Client: Which surface of my target, a SpoIIAA family protein from Saccharospirillaceae, does this antibody Fv cover?

Target: MAKGDIALKLPERFDFNHYQTFTDDYQKALGNGSVTRLVLDFSTVVYLDSSAIGMINMMYKKAKDANKTVCIRGAKGVAYDLLKLANIQKLIPME

Starting design: VH: EVQLVESGGGVVQPGGSLRLSCAASGFTSSISSIHWVRQAPGKGLEWVSVIIIGYSLTYYADSVKGRFSISRDDSKNSLYLQMNSLRTEDTALYYCAKLTYYYLEDQYDLGTVMDVWGQGTTVTVSS VL: QSVLTQPPSASGTPGQRVTISCSGSSSNIGFVGVNWYQQLPGTAPKLLIYSNNKRSSGVPDRFSGSKSGTSASLAISGLQSEDEADYYCAAYVFSGDWVFGGGTKLTVL

Predicted complex (target, then binder):
Amino acid sequence: MAKGDIALKLPERFDFNHYQTFTDDYQKALGNGSVTRLVLDFSTVVYLDSSAIGMINMMYKKAKDANKTVCIRGAKGVAYDLLKLANIQKLIPME
Amino acid sequence: EVQLVESGGGVVQPGGSLRLSCAASGFTSSISSIHWVRQAPGKGLEWVSVIIIGYSLTYYADSVKGRFSISRDDSKNSLYLQMNSLRTEDTALYYCAKLTYYYLEDQYDLGTVMDVWGQGTTVTVSS
Amino acid sequence: QSVLTQPPSASGTPGQRVTISCSGSSSNIGFVGVNWYQQLPGTAPKLLIYSNNKRSSGVPDRFSGSKSGTSASLAISGLQSEDEADYYCAAYVFSGDWVFGGGTKLTVL
Repeated sequence: MAKGDIALKLPERFDFNHYQTFTDDYQKALGNGSVTRLVLDFSTVVYLDSSAIGMINMMYKKAKDANKTVCIRGAKGVAYDLLKLANIQKLIPME
Repeated sequence: EVQLVESGGGVVQPGGSLRLSCAASGFTSSISSIHWVRQAPGKGLEWVSVIIIGYSLTYYADSVKGRFSISRDDSKNSLYLQMNSLRTEDTALYYCAKLTYYYLEDQYDLGTVMDVWGQGTTVTVSS
Repeated sequence: QSVLTQPPSASGTPGQRVTISCSGSSSNIGFVGVNWYQQLPGTAPKLLIYSNNKRSSGVPDRFSGSKSGTSASLAISGLQSEDEADYYCAAYVFSGDWVFGGGTKLTVL
């Protein structure tokens, strides 16, 4: 993890049930002056639905407004395929 | 062209078991998913479970969790819904349905829809 | 229990316009697209509308959908006797939540 990075670890099943927790987590990270990049940690994510992709897009827009960058790390399987199908890589680097 | 055909319905007593089949053809993607949806007599549609085909990943509604399980026979392009510990409230017409993703280009997002349905197979649980 | 609320019935006469409402919340209709299904007696559901207002292949343009906030509406113009059916709104909610409204029985008088 580089200096200025904060990792947001996502649940095994990332869906709308996690809306509030995810929103609280990234808003806290965006309010932290030491943070320059949000790292979405997909290492344990097995599945996500379309609401999760929407939540990621909302977070991306707010990070951009706060002059912070975002990346996705560890996406695999179904989660990777769904992110690619939505063309998320055009907005958020997938490492 | 995707086609779905259910079979295996019948009459059982409470506590009994049944195995439903969904013969599925025409899939082109590993993220394709097949859902089981049921409809009790005179009632609306209720989601039961899903399998994501290319990954054999399964999820269940709380009302059936621990009693129902999905399995897949790759050699026959068939999905099975094993229903154990059946209750009278499980009485319904059971459909299998395909979920399709559609791309929301301006939003970098996906929507979902169940666009292909089988004709259903009837399960009656009564003493 | 249905998370999406529809009127249990609706009616109209041939040639008229009928609307069917679907009320949800910010966690479903307010966040994801709404789909509409037609179910003729004794048949499987048939997709009419997806993504709020997009007609499925082969669906006549007298069927239309719309969404505003947490509510959606299906409109049928030029009502025909064969439109007599049950109509369901749906929003995909994974985790065992209801994905379908309770249904509306449309009667053509």

Consultant: It covers loop residues R13, D15, V46 and Y47, and helical surfaces around F16, S51 to M58, and V78 to L91. Every structure and binding outcome here is computed, not measured. Target residues have no prefix, while H: and L: mark the heavy and light chains, each numbered sequentially. Each candidate is compared with the reference, the best design so far.

Client: What is your best estimate of how H:Y108R affects binding?

Consultant: It weakens it greatly, by this estimate. In CDR-H3, H:Y108 lies against N87, K90 and L91, and its backbone hydrogen-bonds to N57. Arginine removes the ring and may bring positive charge near K90, though the candidate has no reliable pose to confirm that.

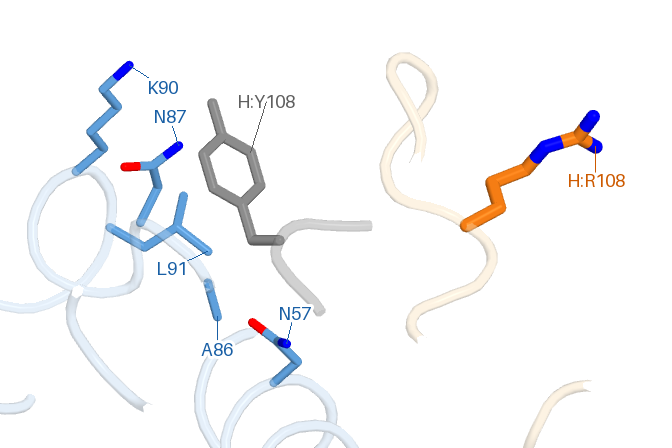
H:Y108R overlaid on the reference pose near N57, N87, K90 and L91, with the old side chain gray, the new one orange and target residues blue. The close-ups each come from a single predicted structure, whose polar contacts are dashed; the description keeps to bonds found in a majority of the models.

Client: What is the expected effect of H:L57Y with H:Y101R?

Consultant: They are expected to diminish binding sharply. H:L57 in CDR-H2 rests on V46 and Y47, while H:Y101 in CDR-H3 hydrogen-bonds to Y47 and covers L82 and L85. Extra bulk at the first site or charge beside those leucines could be responsible, but the new placement is uncertain.

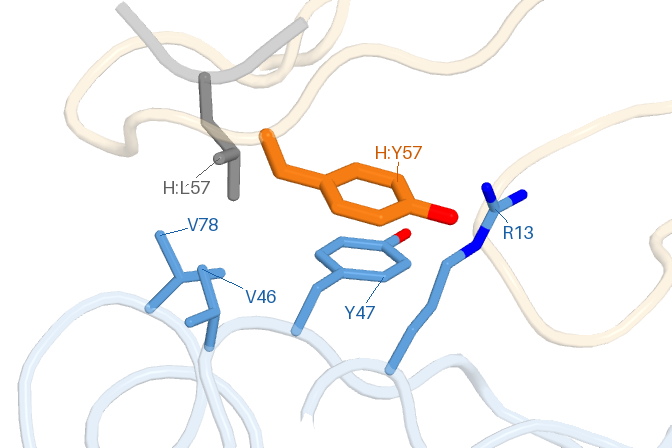
H:L57Y overlaid on the reference pose beside V46 and Y47.

Client: Could H:L57R with L:Y92W boost binding?

Consultant: No, they are predicted to reduce it severely, and no dependable pose emerges. Arginine puts a charge where leucine meets V46 and Y47. Tryptophan enlarges a CDR-L3 residue that only grazes Y47 and D49. Either could be the problem.

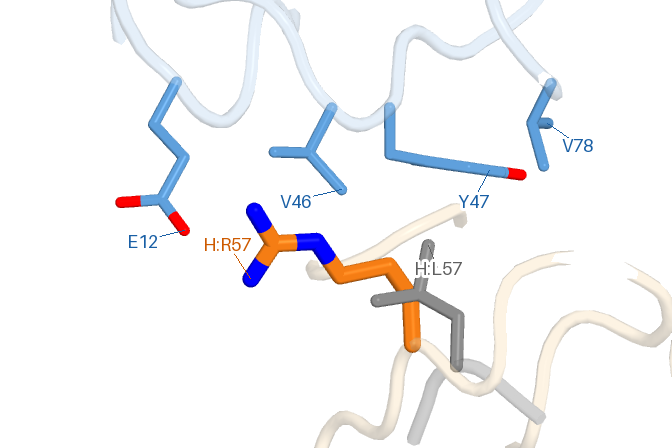
H:L57R overlaid on the reference pose near E12, V46 and Y47.

Client: I can only afford improvements. Does H:Y55F with H:Y59R qualify?

Consultant: It doesn't; predicted binding goes down. Both sit in CDR-H2. H:Y55 lies on G77 and V78 and hydrogen-bonds to D81, whereas phenylalanine, lacking the hydroxyl, just rests against D81 and L82. H:Y59 contacts R13 and Y47, whereas arginine sets a like charge beside R13. The binder shifts, gaining contacts with A86, K90 and L91 but losing others with V46, Y47 and L82.

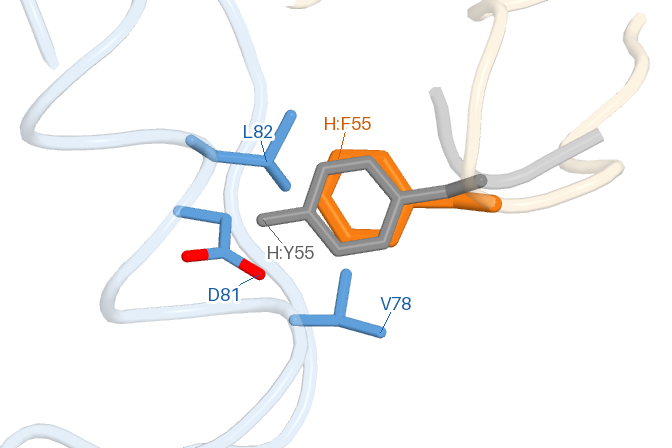
H:Y55F beside V78, D81 and L82, with the old binder overlaid on the new pose.

Client: Is L:F94G expected to keep, gain or lose binding?

Consultant: It is expected to lose a great deal. This CDR-L3 phenylalanine leans on Y47. Glycine removes that side chain and may loosen the loop, which could explain why the model finds no convincing pose.

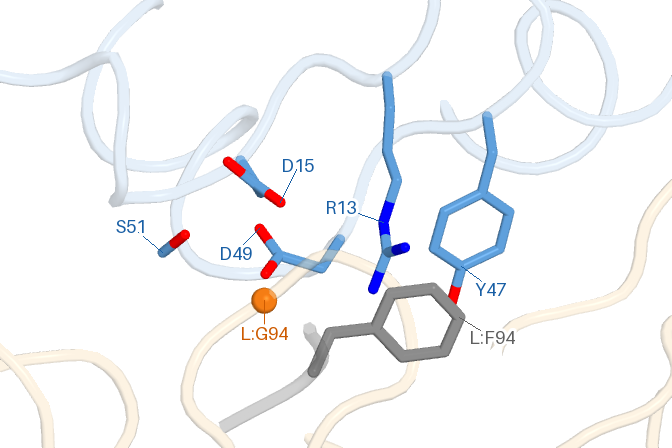
L:F94G overlaid on the reference pose near D15, Y47 and D49.

Client: Choose one label for L:D97E: beneficial, detrimental or neutral.

Consultant: Beneficial in the prediction, so it becomes the reference. Neither acid holds a steady target contact from this CDR-L3 position. Nearby, L:Y92 gains a hydrogen bond to D49 and L:F94 now meets N17, while L:F31 leaves Y19. I infer that the longer side chain helps indirectly, by resettling the loop.

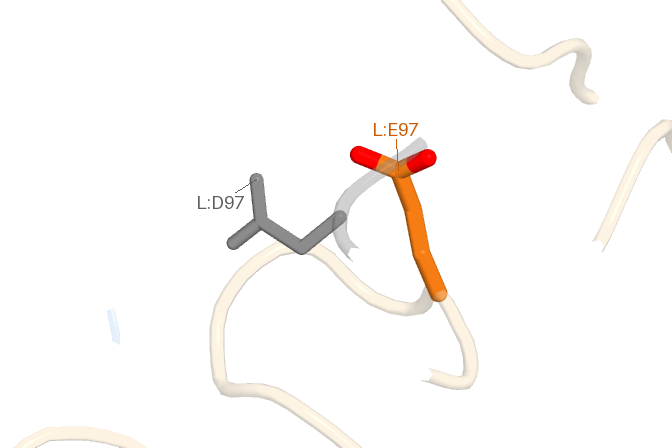
L:D97E with the old binder overlaid on the new pose, and no target residue close enough to draw.

Client: Would you estimate that H:Y103N with L:Y92R strengthens, weakens or preserves binding?

Consultant: The pair weakens it greatly, by this estimate. In the reference, H:Y103 in CDR-H3 hydrogen-bonds to the backbone of L85, and L:Y92 to D49. Asparagine may be too short to reach. Arginine looks like a natural partner for D49, but without a trustworthy pose nothing supports that pairing.

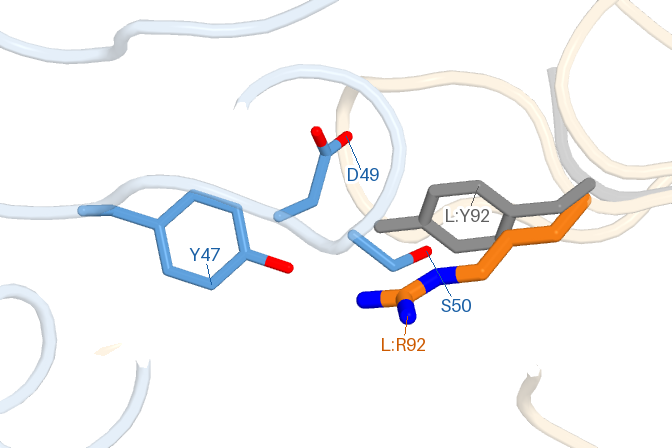
L:Y92R overlaid on the reference pose near Y47, D49 and S50.

Client: Briefly, what should I expect from L:Y92V with L:F94Y?

Consultant: Expect much weaker binding. Valine cannot keep the hydrogen bond to D49 and only brushes S50, while the new tyrosine loses phenylalanine's contact with N17. The binder moves, and the heavy chain loses hydrogen bonds to D81 and the L85 backbone. CDR-L3 seems to influence how the whole Fv sits.

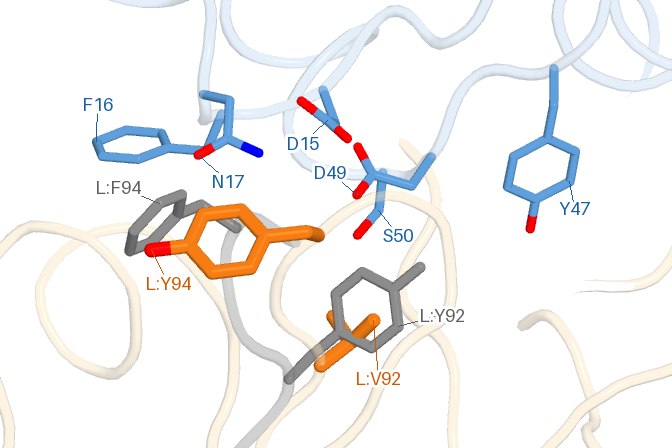
L:Y92V and L:F94Y near N17, Y47, D49 and S50.

Client: Could L:S95A improve binding?

Consultant: No, it is predicted to reduce binding drastically, leaving no credible pose. This CDR-L3 serine makes only glancing contact with R13 and D15 in the reference, so the contacts don't explain such a large loss.

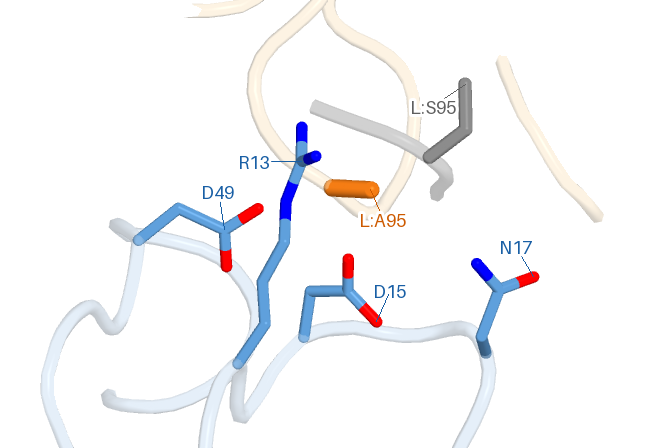
L:S95A overlaid on the reference pose near R13, D15 and D49.

Client: Does the combination of H:S30T, L:Y92W and L:G96V earn a place in my budget?

Consultant: It doesn't; computed binding falls steeply, and the pose is unresolved. H:S30 in CDR-H1 hydrogen-bonds to D81, and L:Y92 to D49. L:G96 has no steady target contact, but valine could restrict its loop. All three edits add bulk, and their effects cannot be separated.

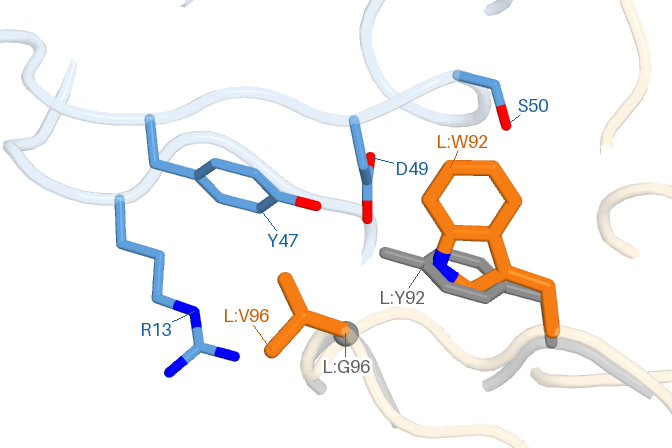
L:Y92W and L:G96V overlaid on the reference pose near R13, Y47, D49 and S50.

Client: Does H:Y55K keep, gain or lose binding?

Consultant: It is predicted to lose heavily. The tyrosine covers G77 and V78 and hydrogen-bonds to both D81 and the G77 backbone. Lysine could in principle pair with D81, yet no reliable pose appears. This site seems to favor a ring with a hydroxyl over a complementary charge.

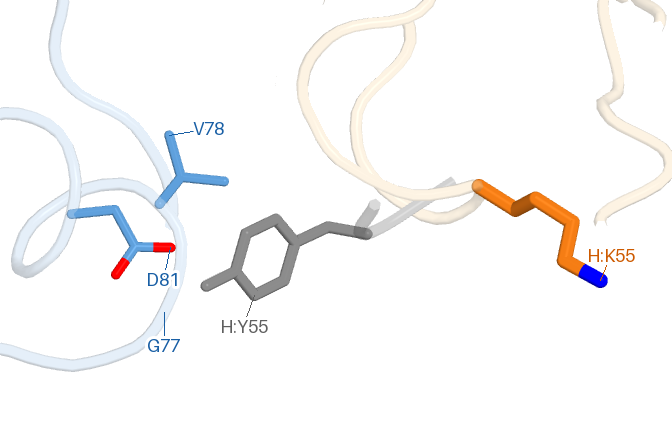
H:Y55K overlaid on the reference pose beside G77, V78 and D81.

Client: Which label fits H:Y59M, H:Y108W and L:F31Y together?

Consultant: Detrimental, strongly so in the prediction. Methionine removes the ring against R13 and Y47, and tryptophan enlarges the one against N87, K90 and L91. In CDR-L1, tyrosine adds a hydroxyl where L:F31 meets F16 and S51. These look like mild substitutions, but with the pose uncertain I cannot say which does the damage.

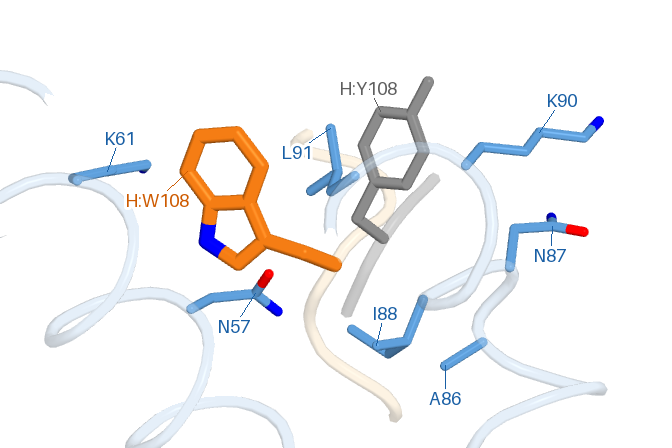
H:Y108W overlaid on the reference pose near N57, N87, K90 and L91.

Client: What is your estimate for L:F94S?

Consultant: It weakens binding greatly, by this estimate. In this reference the phenylalanine rests on N17. Serine, like glycine, yields no dependable pose, which suggests that this position needs a sizeable side chain.

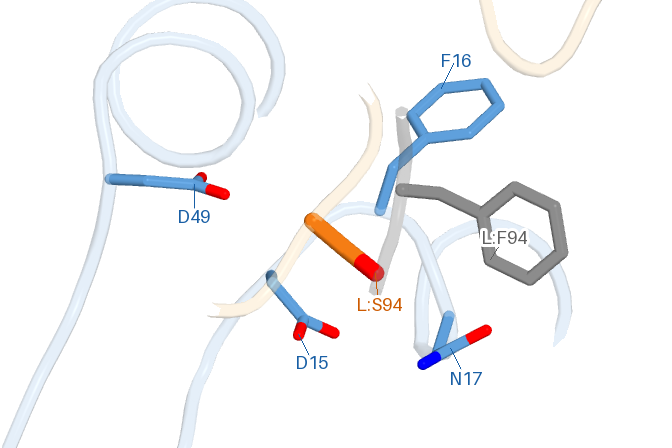
L:F94S overlaid on the reference pose near D15, F16 and N17.

Client: What is the expected effect of H:Y102F, H:D109G and L:Y92E?

Consultant: They are expected to enhance binding, and all three enter the reference. In CDR-H3, H:Y102 has no steady contact, and phenylalanine just grazes L85. Glycine gives up H:D109's hydrogen bonds to N57 and the G54 backbone, lightly touching I53, N57 and A86. L:E92 trades tyrosine's hydrogen bond to D49 for one to S50, staying against D49 despite their like charges.

Elsewhere, H:Y101 bonds to Y47 and H:Y103 settles on A86 and N87, while some heavy-chain contacts with V78, D81 and L85 disappear. CDR-H3 may be seating better, but no single edit can take the credit.

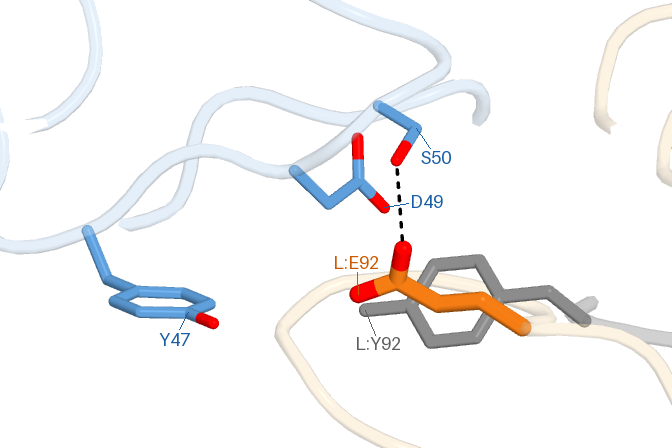
L:Y92E beside Y47, D49 and S50.

Client: Could L:F94Y alone boost binding now?

Consultant: No, modelled binding stays about level, so the reference stands. Phenylalanine now lies on D15, and tyrosine extends that contact to F16 and N17 without evident benefit. The edit is tolerated here, so its earlier result may reflect L:Y92V or the different background.

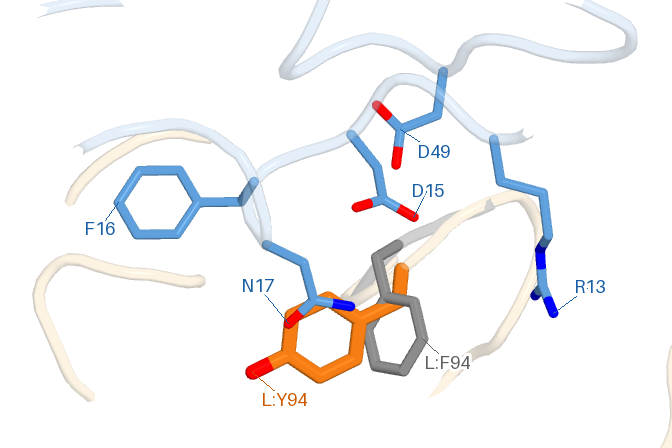
L:F94Y beside D15, F16 and N17.

Client: Does L:F94R with L:S95A qualify as an improvement?

Consultant: It qualifies; predicted binding goes up, and both edits are kept. Arginine moves from phenylalanine's place on D15 to lie against R13, despite the like charge. In the reference, L:S95 contacts R13 and Y47, hydrogen-bonds to D15, and bonds to D49 through backbone. Alanine instead makes backbone hydrogen bonds with R13 and D15 and nestles against D15, Y47, L48 and D49.

L:E97 also reaches R13 and L:N28 meets F16, though L:E92 loses its bond to S50. Since L:S95A alone fares so badly in an earlier reference, its effect appears to depend on its neighbors.

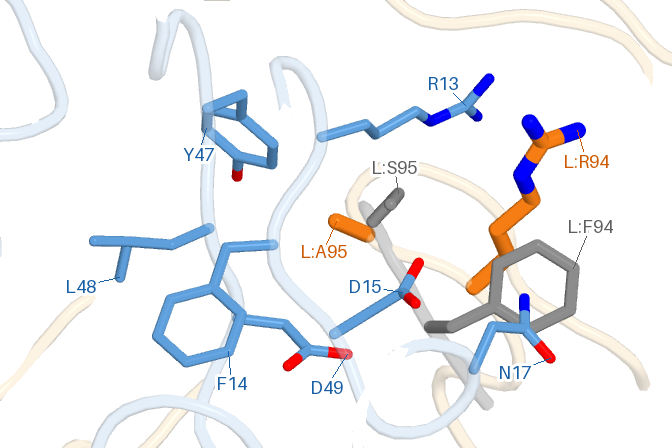
L:F94R and L:S95A near R13, D15, Y47, L48 and D49.

Client: Which design is best overall?

Consultant: That last candidate, carrying H:Y102F, H:D109G, L:Y92E, L:F94R, L:S95A and L:D97E. It is predicted to bind far better than the start, with a confidently modelled interface.

Final design: VH: EVQLVESGGGVVQPGGSLRLSCAASGFTSSISSIHWVRQAPGKGLEWVSVIIIGYSLTYYADSVKGRFSISRDDSKNSLYLQMNSLRTEDTALYYCAKLTYFYLEDQYGLGTVMDVWGQGTTVTVSS VL: QSVLTQPPSASGTPGQRVTISCSGSSSNIGFVGVNWYQQLPGTAPKLLIYSNNKRSSGVPDRFSGSKSGTSASLAISGLQSEDEADYYCAAEVRAGEWVFGGGTKLTVL

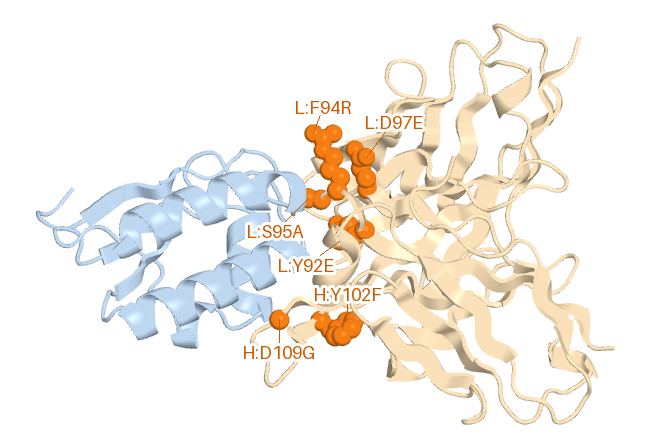
The whole final complex, with the target pale blue, the binder pale orange and side chains that differ from the start as orange spheres.

Client: So what does this target want from a binder?

Consultant: The predictions favor keeping the heavy chain's tyrosines: H:Y55 on G77, V78 and D81, H:Y59 on R13 and Y47, H:Y101 on Y47 and L82, H:Y103 on A86 and N87, and H:Y108 on N87, K90 and L91. Only H:Y55 and H:Y108 are tested singly. Nonpolar side chains complete that surface, with H:L57 on V46 and Y47, H:L110 on I53 and L82, and L:F31 on F16, Y19 and M58.

In CDR-L3, they favor a large residue at L:94, alanine at L:95 when accompanied by L:R94 and L:E92, and glutamate at L:97. That glutamate ends up in a salt bridge with R13, perhaps offsetting the arginine nearby.

They argue against shrinking L:94, replacing the heavy chain's contact tyrosines with arginine or lysine, and choosing edits by charge alone. On this surface, modelled binding seems to depend more on ring packing and on how the loops sit together.